The target was a DUF2190 family protein.

Target sequence: MAKKAHDDVIDGALIVVRSNCTRMTACVGEPTTYAEANTGGAKCLAVATMVAGDFTLSAGDVSGRKIRVGAKSGVSITATGSVDHIALLDVTNARLLYVTTCGSQVLTSGNSMSFAAWDIEIASPV

Starting binder sequence: SINVYEVIEGDDPEILAAERETRASSPKEVEDIAREAIVRILRRRGERPQMVVMYHEGDDVTLAFTYLDRRGRPRRETMRLRRLGSQ

Modelled complex:
Amino acid sequence: MAKKAHDDVIDGALIVVRSNCTRMTACVGEPTTYAEANTGGAKCLAVATMVAGDFTLSAGDVSGRKIRVGAKSGVSITATGSVDHIALLDVTNARLLYVTTCGSQVLTSGNSMSFAAWDIEIASPV
Amino acid sequence: SINVYEVIEGDDPEILAAERETRASSPKEVEDIAREAIVRILRRRGERPQMVVMYHEGDDVTLAFTYLDRRGRPRRETMRLRRLGSQ
Repeated sequence: MAKKAHDDVIDGALIVVRSNCTRMTACVGEPTTYAEANTGGAKCLAVATMVAGDFTLSAGDVSGRKIRVGAKSGVSITATGSVDHIALLDVTNARLLYVTTCGSQVLTSGNSMSFAAWDIEIASPV
Repeated sequence: SINVYEVIEGDDPEILAAERETRASSPKEVEDIAREAIVRILRRRGERPQMVVMYHEGDDVTLAFTYLDRRGRPRRETMRLRRLGSQ
């Protein structure tokens, strides 16, 4: 027997990100709090401003739904460290909305970086 | 004025060939051109770019980039360009 969740149900979770995310940050180590991942936080190396237009909902690759986090270029690196995580933040409500991993590489303060686009996907129930 | 940059080092033969020589009005423009080429080539291969980091070291610009290959495995590569002169 197959299980089903309407697209609107799955999208409800993804829309929380689109509607509330105001920053995307490059992090050294996995942030577990909003404060560590944000500007001035111990794990934050670079900050990009995010707006709702940076996010695109679509069908998941195999099932369910996904939201694409758009690319951001010209991002200033403000602290030196080896980035290996990316965080999405809601500054208004001080929330750590989502954390993903990235390939490790050194970021040096005073240089710049770009994030390529990436996806958050929620598969249909099985 | 126009600056000419030459790729002097890199890990990926296709990206090196595509960016052998870059003409740009500023160092910022050269990084944008090279980043766009890297992203375009990786996506054409079915790979997922993650992050491009730029370093300035004198007349050199290094782009370090990470991506997921077609099997989802993390990869890291670099490309370095050197400014040859300005017009």

All structures and outcomes described here come from computed predictions rather than measurements.

## Design 1: V53K

Predicted binding after V53K was far worse than that of the starting design. V53, on the binder's third strand, had rested against target Q105, L107 and M113. The lysine variant could not be placed reliably on the target, so its contacts were unknown. A likely cause was the cost of pushing a charged group, which prefers water, against leucine and methionine. The starting design remained the current lead.

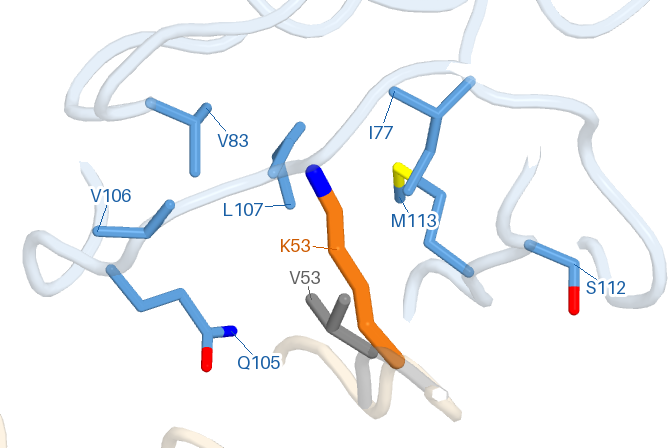
V53K laid onto the earlier pose near target Q105, L107 and M113, with the old side chain in gray, the new one in orange and target residues in blue. The close-ups each come from a single predicted structure, whose polar contacts are dashed; the discussion ignores those that don't recur across predictions.

## Design 2: M51K

M51K in the binder was expected to lower affinity for the target sharply. On the same strand, M51 had nestled among target V83, I86, M113 and F115, a hydrophobic cluster. Lysine is long and flexible like methionine, but its charged tip probably could not be accommodated there. No dependable pose emerged, and methionine was kept.

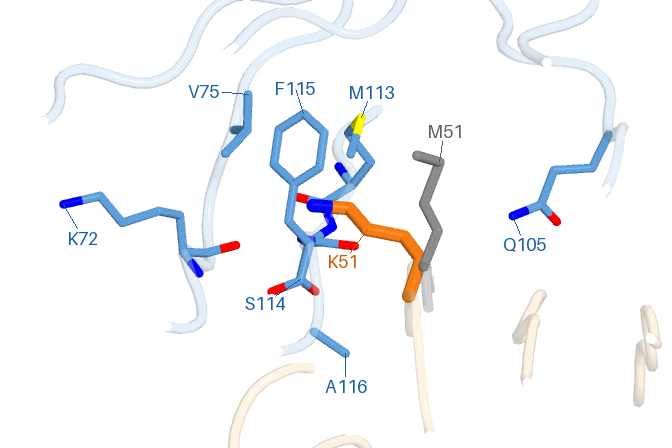
M51K laid onto the earlier pose, with target residues including M113, S114 and F115.

## Design 3: V52T

Tighter binding to the target was computed for V52T. Before and after the edit, this third-strand residue formed a backbone-to-backbone hydrogen bond with target S114. Threonine shares valine's branching at the beta carbon, a shape that suits strands, and adds a hydroxyl. The unchanged contact did not explain the gain. This variant became the current lead.

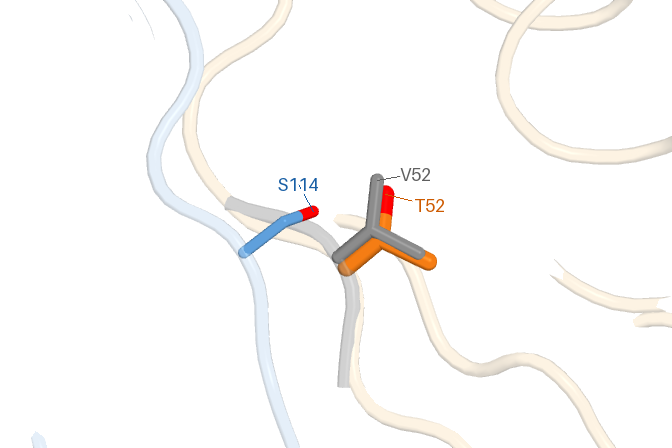
V52T beside target S114.

## Design 4: R35F

Following R35F, the modelled complex was more stable. R35, on the binder's second helix, had only grazed target S73 and S114, whereas phenylalanine lay against A71, S73, S114, F115 and A116. The flat ring probably covered this surface of mostly small residues better than a flexible, charged chain could.

Elsewhere, binder E31 gained a hydrogen bond to target S112, and binder P49 settled against target A116. Binder R43 came close to the similarly charged target R68, and binder R76 lost its hydrogen bond to the backbone of target S104. The current lead now carried R35F/V52T.

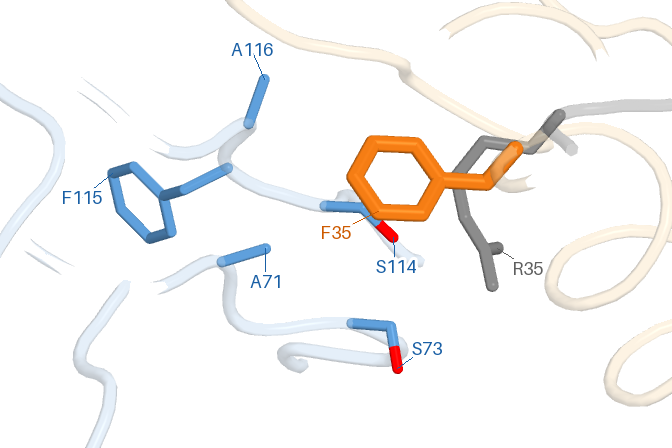
R35F with target A71, S73, S114, F115 and A116.

## Design 5: M51W

Adding M51W was predicted to make binding much weaker. Tryptophan still touched target I86 and F115, reached C102 and W118, and hydrogen-bonded to the T101 backbone, but it gave up V83 and M113. The binder shifted, separating its E31 from target S112, F35 from S114 and P49 from A116.

A new salt bridge between binder R48 and target D61 did not compensate, nor did binder Y55 meeting target I77 and L107. Although hydrophobic, the rigid indole was probably too bulky for the space methionine had occupied. The edit was dropped.

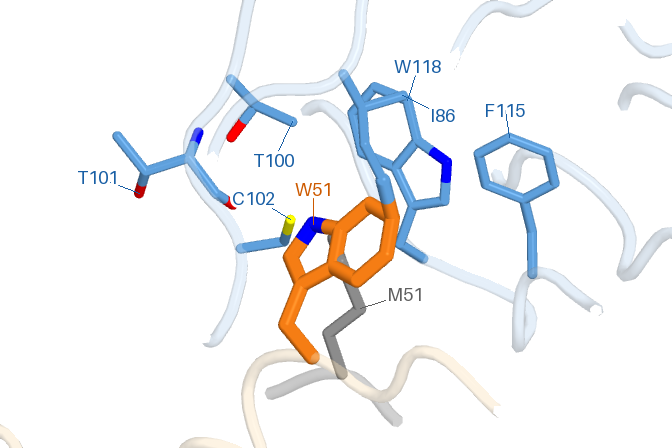
M51W with the old binder laid onto the new pose, near target I86, T101, C102, F115 and W118.

## Design 6: L84R

Of the current lead and the L84R variant, neither was predicted to be the better binder. Position 84, on the binder's fifth strand, made no lasting contact with the target as either leucine or arginine, which probably explained why so large a chemical change mattered so little. Leucine stayed.

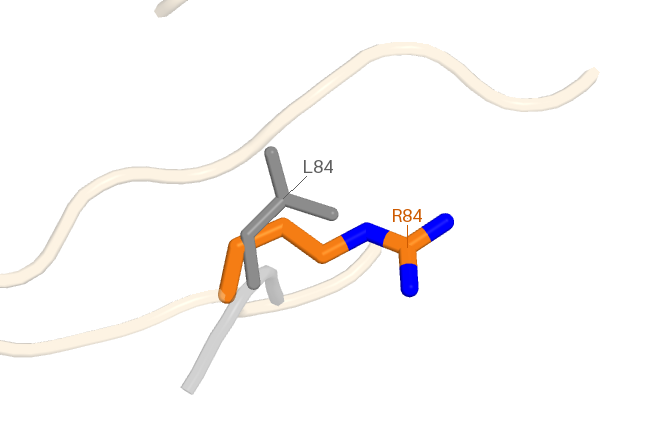
L84R, with no target residue near enough to be drawn.

## Design 7: T52H

Computed binding after T52H was far worse than that of the current lead. T52 had paired its backbone with target S114, but histidine paired with A116, and the binder sat in a different pose. A side chain can matter even where the contact runs through the backbone: the larger histidine, lacking beta branching, may have disfavored the original strand alignment. The edit was not kept.

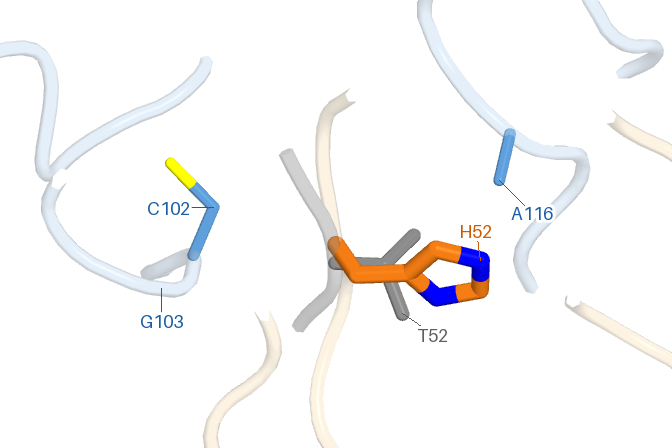
T52H with the old binder laid onto the new pose, near target C102, G103 and A116.

## Design 8: R43W

R43W in the binder was expected to leave affinity about the same. R43, on the second helix, had placed a positive charge near target R68. Tryptophan removed that charge but only brushed R68, while binder M51 gained a backbone hydrogen bond to target Q105. Any repulsion between the arginines may have been mild, or its relief offset by other costs. The current lead was unchanged.

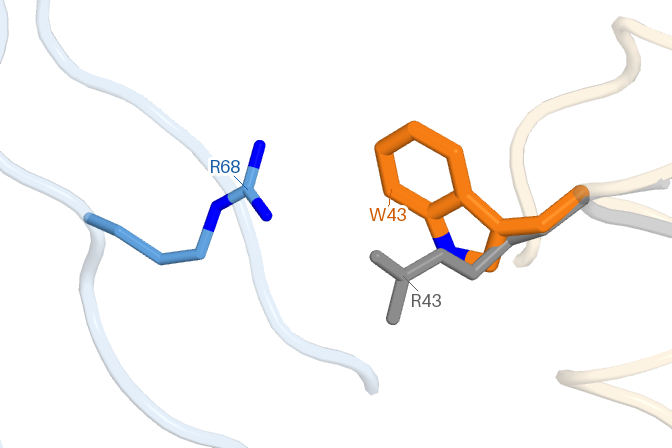
R43W beside target R68.

## Design 9: T52V

For T52V, the computed result was tighter binding. The edit restored the starting valine and preserved the backbone hydrogen bond with target S114, so the contacts again offered no explanation. The opposite edit had been favored before F35 was present. The preference may have depended on that context, or it may have reflected variability in the predictions. The variant became the current lead, differing from the start only by R35F.

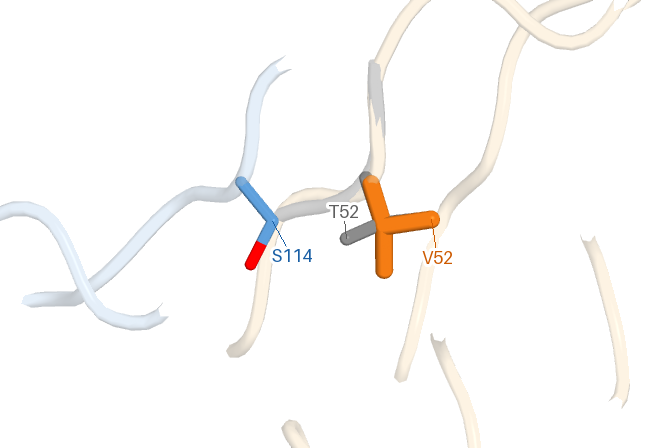
T52V beside target S114.

## Design 10: A64T

Following A64T, the complex was predicted to be about equally stable. On the binder's fourth strand, alanine and threonine both made only glancing contact with target Q105. Binder R76 regained its hydrogen bond to the backbone of target S104, with no evident benefit. Alanine was retained.

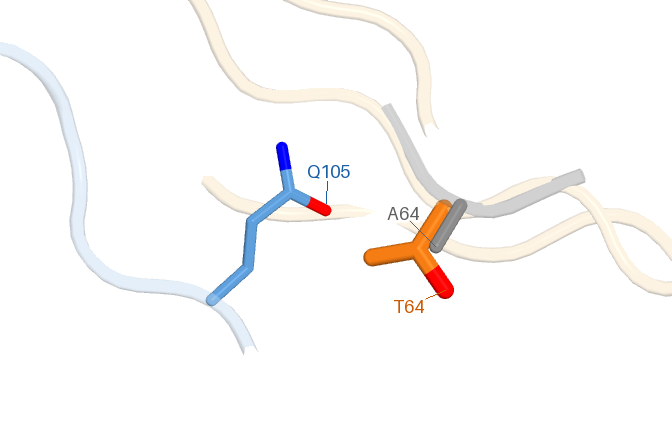
A64T beside target Q105.

## Design 11: M51R

Adding M51R was expected to make binding far weaker. In place of methionine's contacts with target V83, I86, M113 and F115, arginine lay along T100, T101, C102 and W118 and hydrogen-bonded to both threonines, including the T101 backbone. The whole binder adopted another pose. As with lysine, the hydrophobic cluster seemed unable to host a charge, and new hydrogen bonds did not make up for leaving it. M51 stayed.

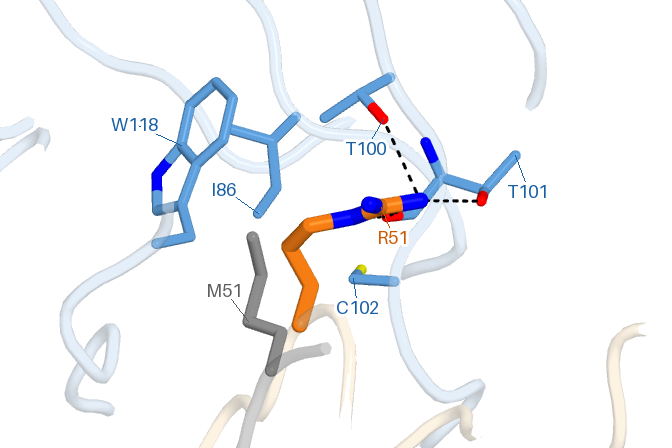
M51R with the old binder laid onto the new pose, near target I86, T100, T101, C102 and W118.

## Design 12: F65Y

Between the current lead and the F65Y variant, the prediction favored neither. F65, on the binder's fourth strand, had just skimmed target Q105, and tyrosine did the same. The added hydroxyl found no hydrogen-bonding partner on the target, and the edit was not carried forward.

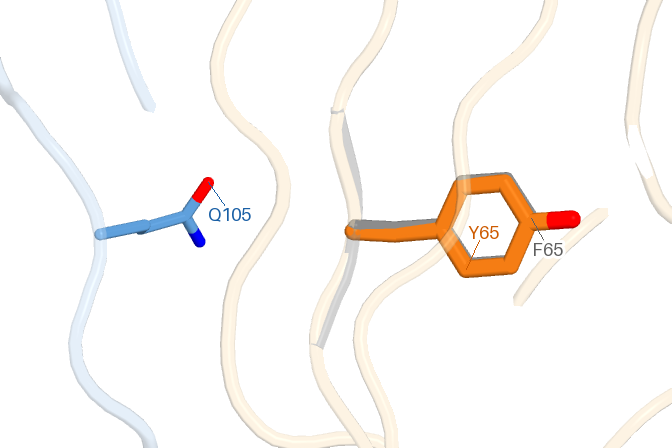
F65Y beside target Q105.

## Design 13: Q50Y

Modelled binding after Q50Y was much worse than that of the current lead. Q50, on the binder's third strand, had leaned on target C102, hydrogen-bonded to the G103 backbone and paired its own backbone with A116. Tyrosine kept none of this, making only faint contact with target T100, T101 and W118 in a changed pose. Its ring probably could not reproduce the fit and bonding geometry of the slimmer amide. Glutamine was kept.

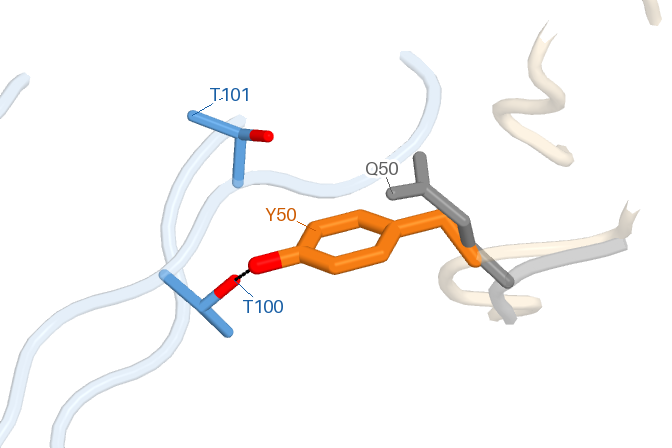
Q50Y with the old binder laid onto the new pose, near target T100 and T101.

## Design 14: E31S

E31S in the binder was expected to leave affinity essentially intact. E31, on the second helix, had rested on target S112 and hydrogen-bonded to S112 and S114. The shorter serine scarcely reached S112, while binder K28 gained contact with target G74. Surface hydrogen bonds compete with water, which may be why losing these cost so little. The current lead kept E31.

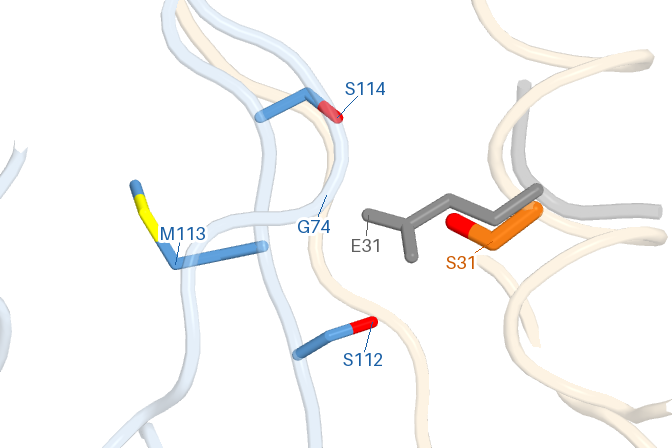
E31S with target G74, S112, M113 and S114.

## Design 15: F35L

Adding F35L was predicted to make binding weaker. Phenylalanine had spanned target A71, S73, S114, F115 and A116, whereas leucine held only A116 and the binder docked differently. Together with the earlier arginine, this suggested that the site rewarded a broad aromatic face, and that hydrophobicity alone was insufficient. F35 remained.

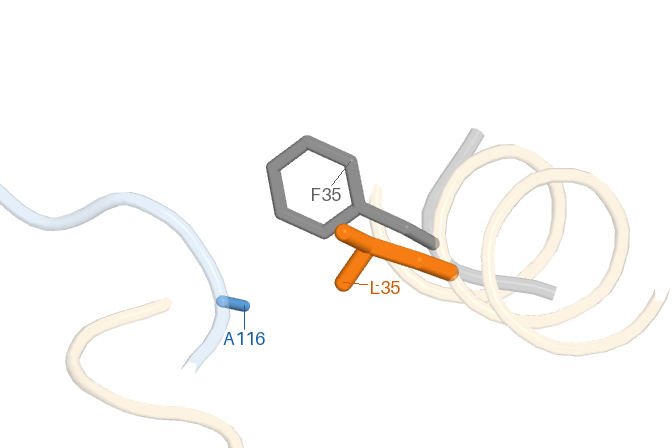
F35L with the old binder laid onto the new pose, beside target A116.

## Design 16: F65W

Of the current lead and the F65W variant, the variant was the better predicted binder. Like phenylalanine and tyrosine, tryptophan made only slight contact with target Q105, so the contacts did not account for the improvement. The larger ring might have steadied the binder's own fold, though this was conjecture. The current lead now carried R35F/F65W.

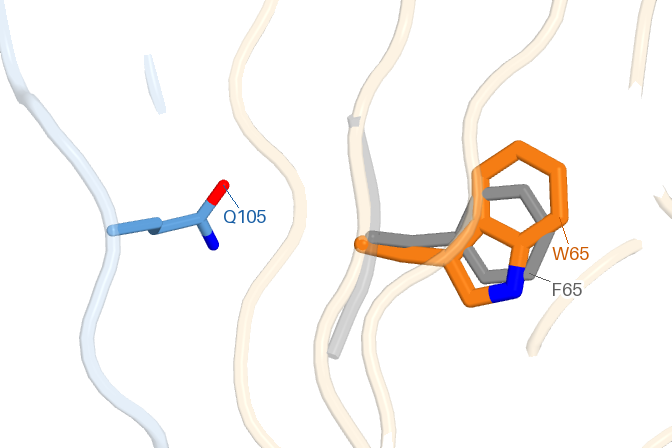
F65W beside target Q105.

## Design 17: V53R

Following V53R, the computed complex was less stable. Arginine preserved valine's contacts with target Q105 and L107 and added hydrogen bonds to Q105 and the V106 backbone. Binder D32 also gained a hydrogen bond to target S73, and binder M51 reached target L107. The cost of holding a long, charged side chain beside a nonpolar surface probably outweighed these additions, in keeping with the more severe result for lysine. Valine stayed.

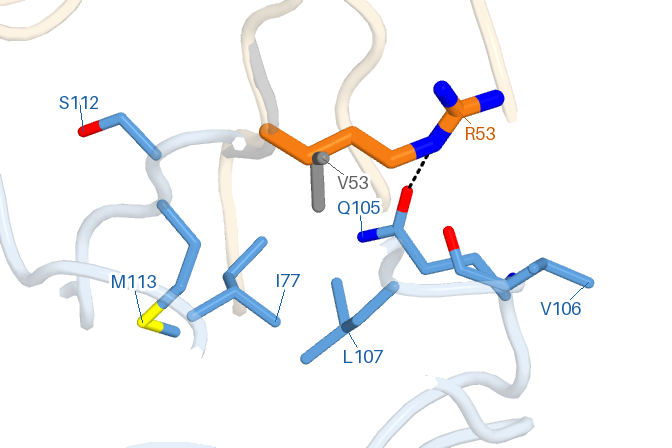
V53R with target residues including Q105, V106 and L107.

## Design 18: D32A

Essentially unaltered binding was computed for D32A. D32, on the binder's second helix, had lightly touched target S73 and G74, and alanine made no persistent contact. Nearby, binder K28 gained a hydrogen bond to target S76 and contact with S112, while binder E31 met target M113. The aspartate appeared dispensable, but removing it brought no advantage and the edit was not adopted.

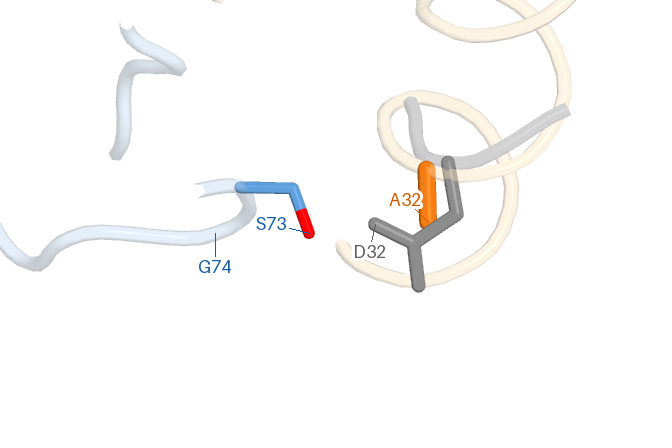
D32A with target S73 and G74.

## The final design and what the target favors

The best design overall was design 16, which differed from the start by R35F/F65W and was predicted to bind far better, with a confidently modelled interface.

Final binder sequence: SINVYEVIEGDDPEILAAERETRASSPKEVEDIAFEAIVRILRRRGERPQMVVMYHEGDDVTLAWTYLDRRGRPRRETMRLRRLGSQ

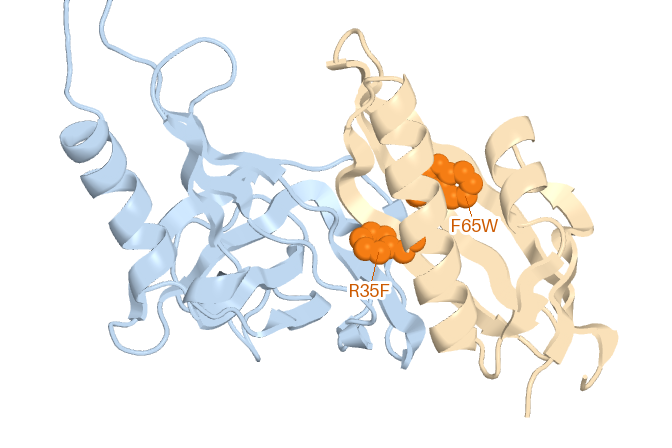
The whole final complex, with the target in pale blue, the binder in pale orange and the side chains changed by R35F/F65W as orange spheres.

The predictions favored an interface built on the binder's third strand, where the backbones of Q50, V52 and M54 paired with target A116, S114 and S112, respectively. They preferred a slim, polar glutamine at 50, a flexible, nonpolar methionine at 51 for the target's hydrophobic cluster, a small beta-branched residue at 52, and a compact, uncharged valine at 53. Binder P49, Y55 and T66 also touched the target but were never varied.

Beyond that strand, the predictions favored phenylalanine at binder position 35, covering target A71, S73 and S114 through A116, and tryptophan at 65, for reasons the contacts left open. Binder positions 31, 32, 43, 64 and 84 each tolerated the one replacement tried. The changes to avoid were positive charge at 51 or 53, bulky rings at 50, 51 or 52, and loss of the ring at 35. Every edit that moved the binder from its pose weakened predicted binding, even when it formed new hydrogen bonds.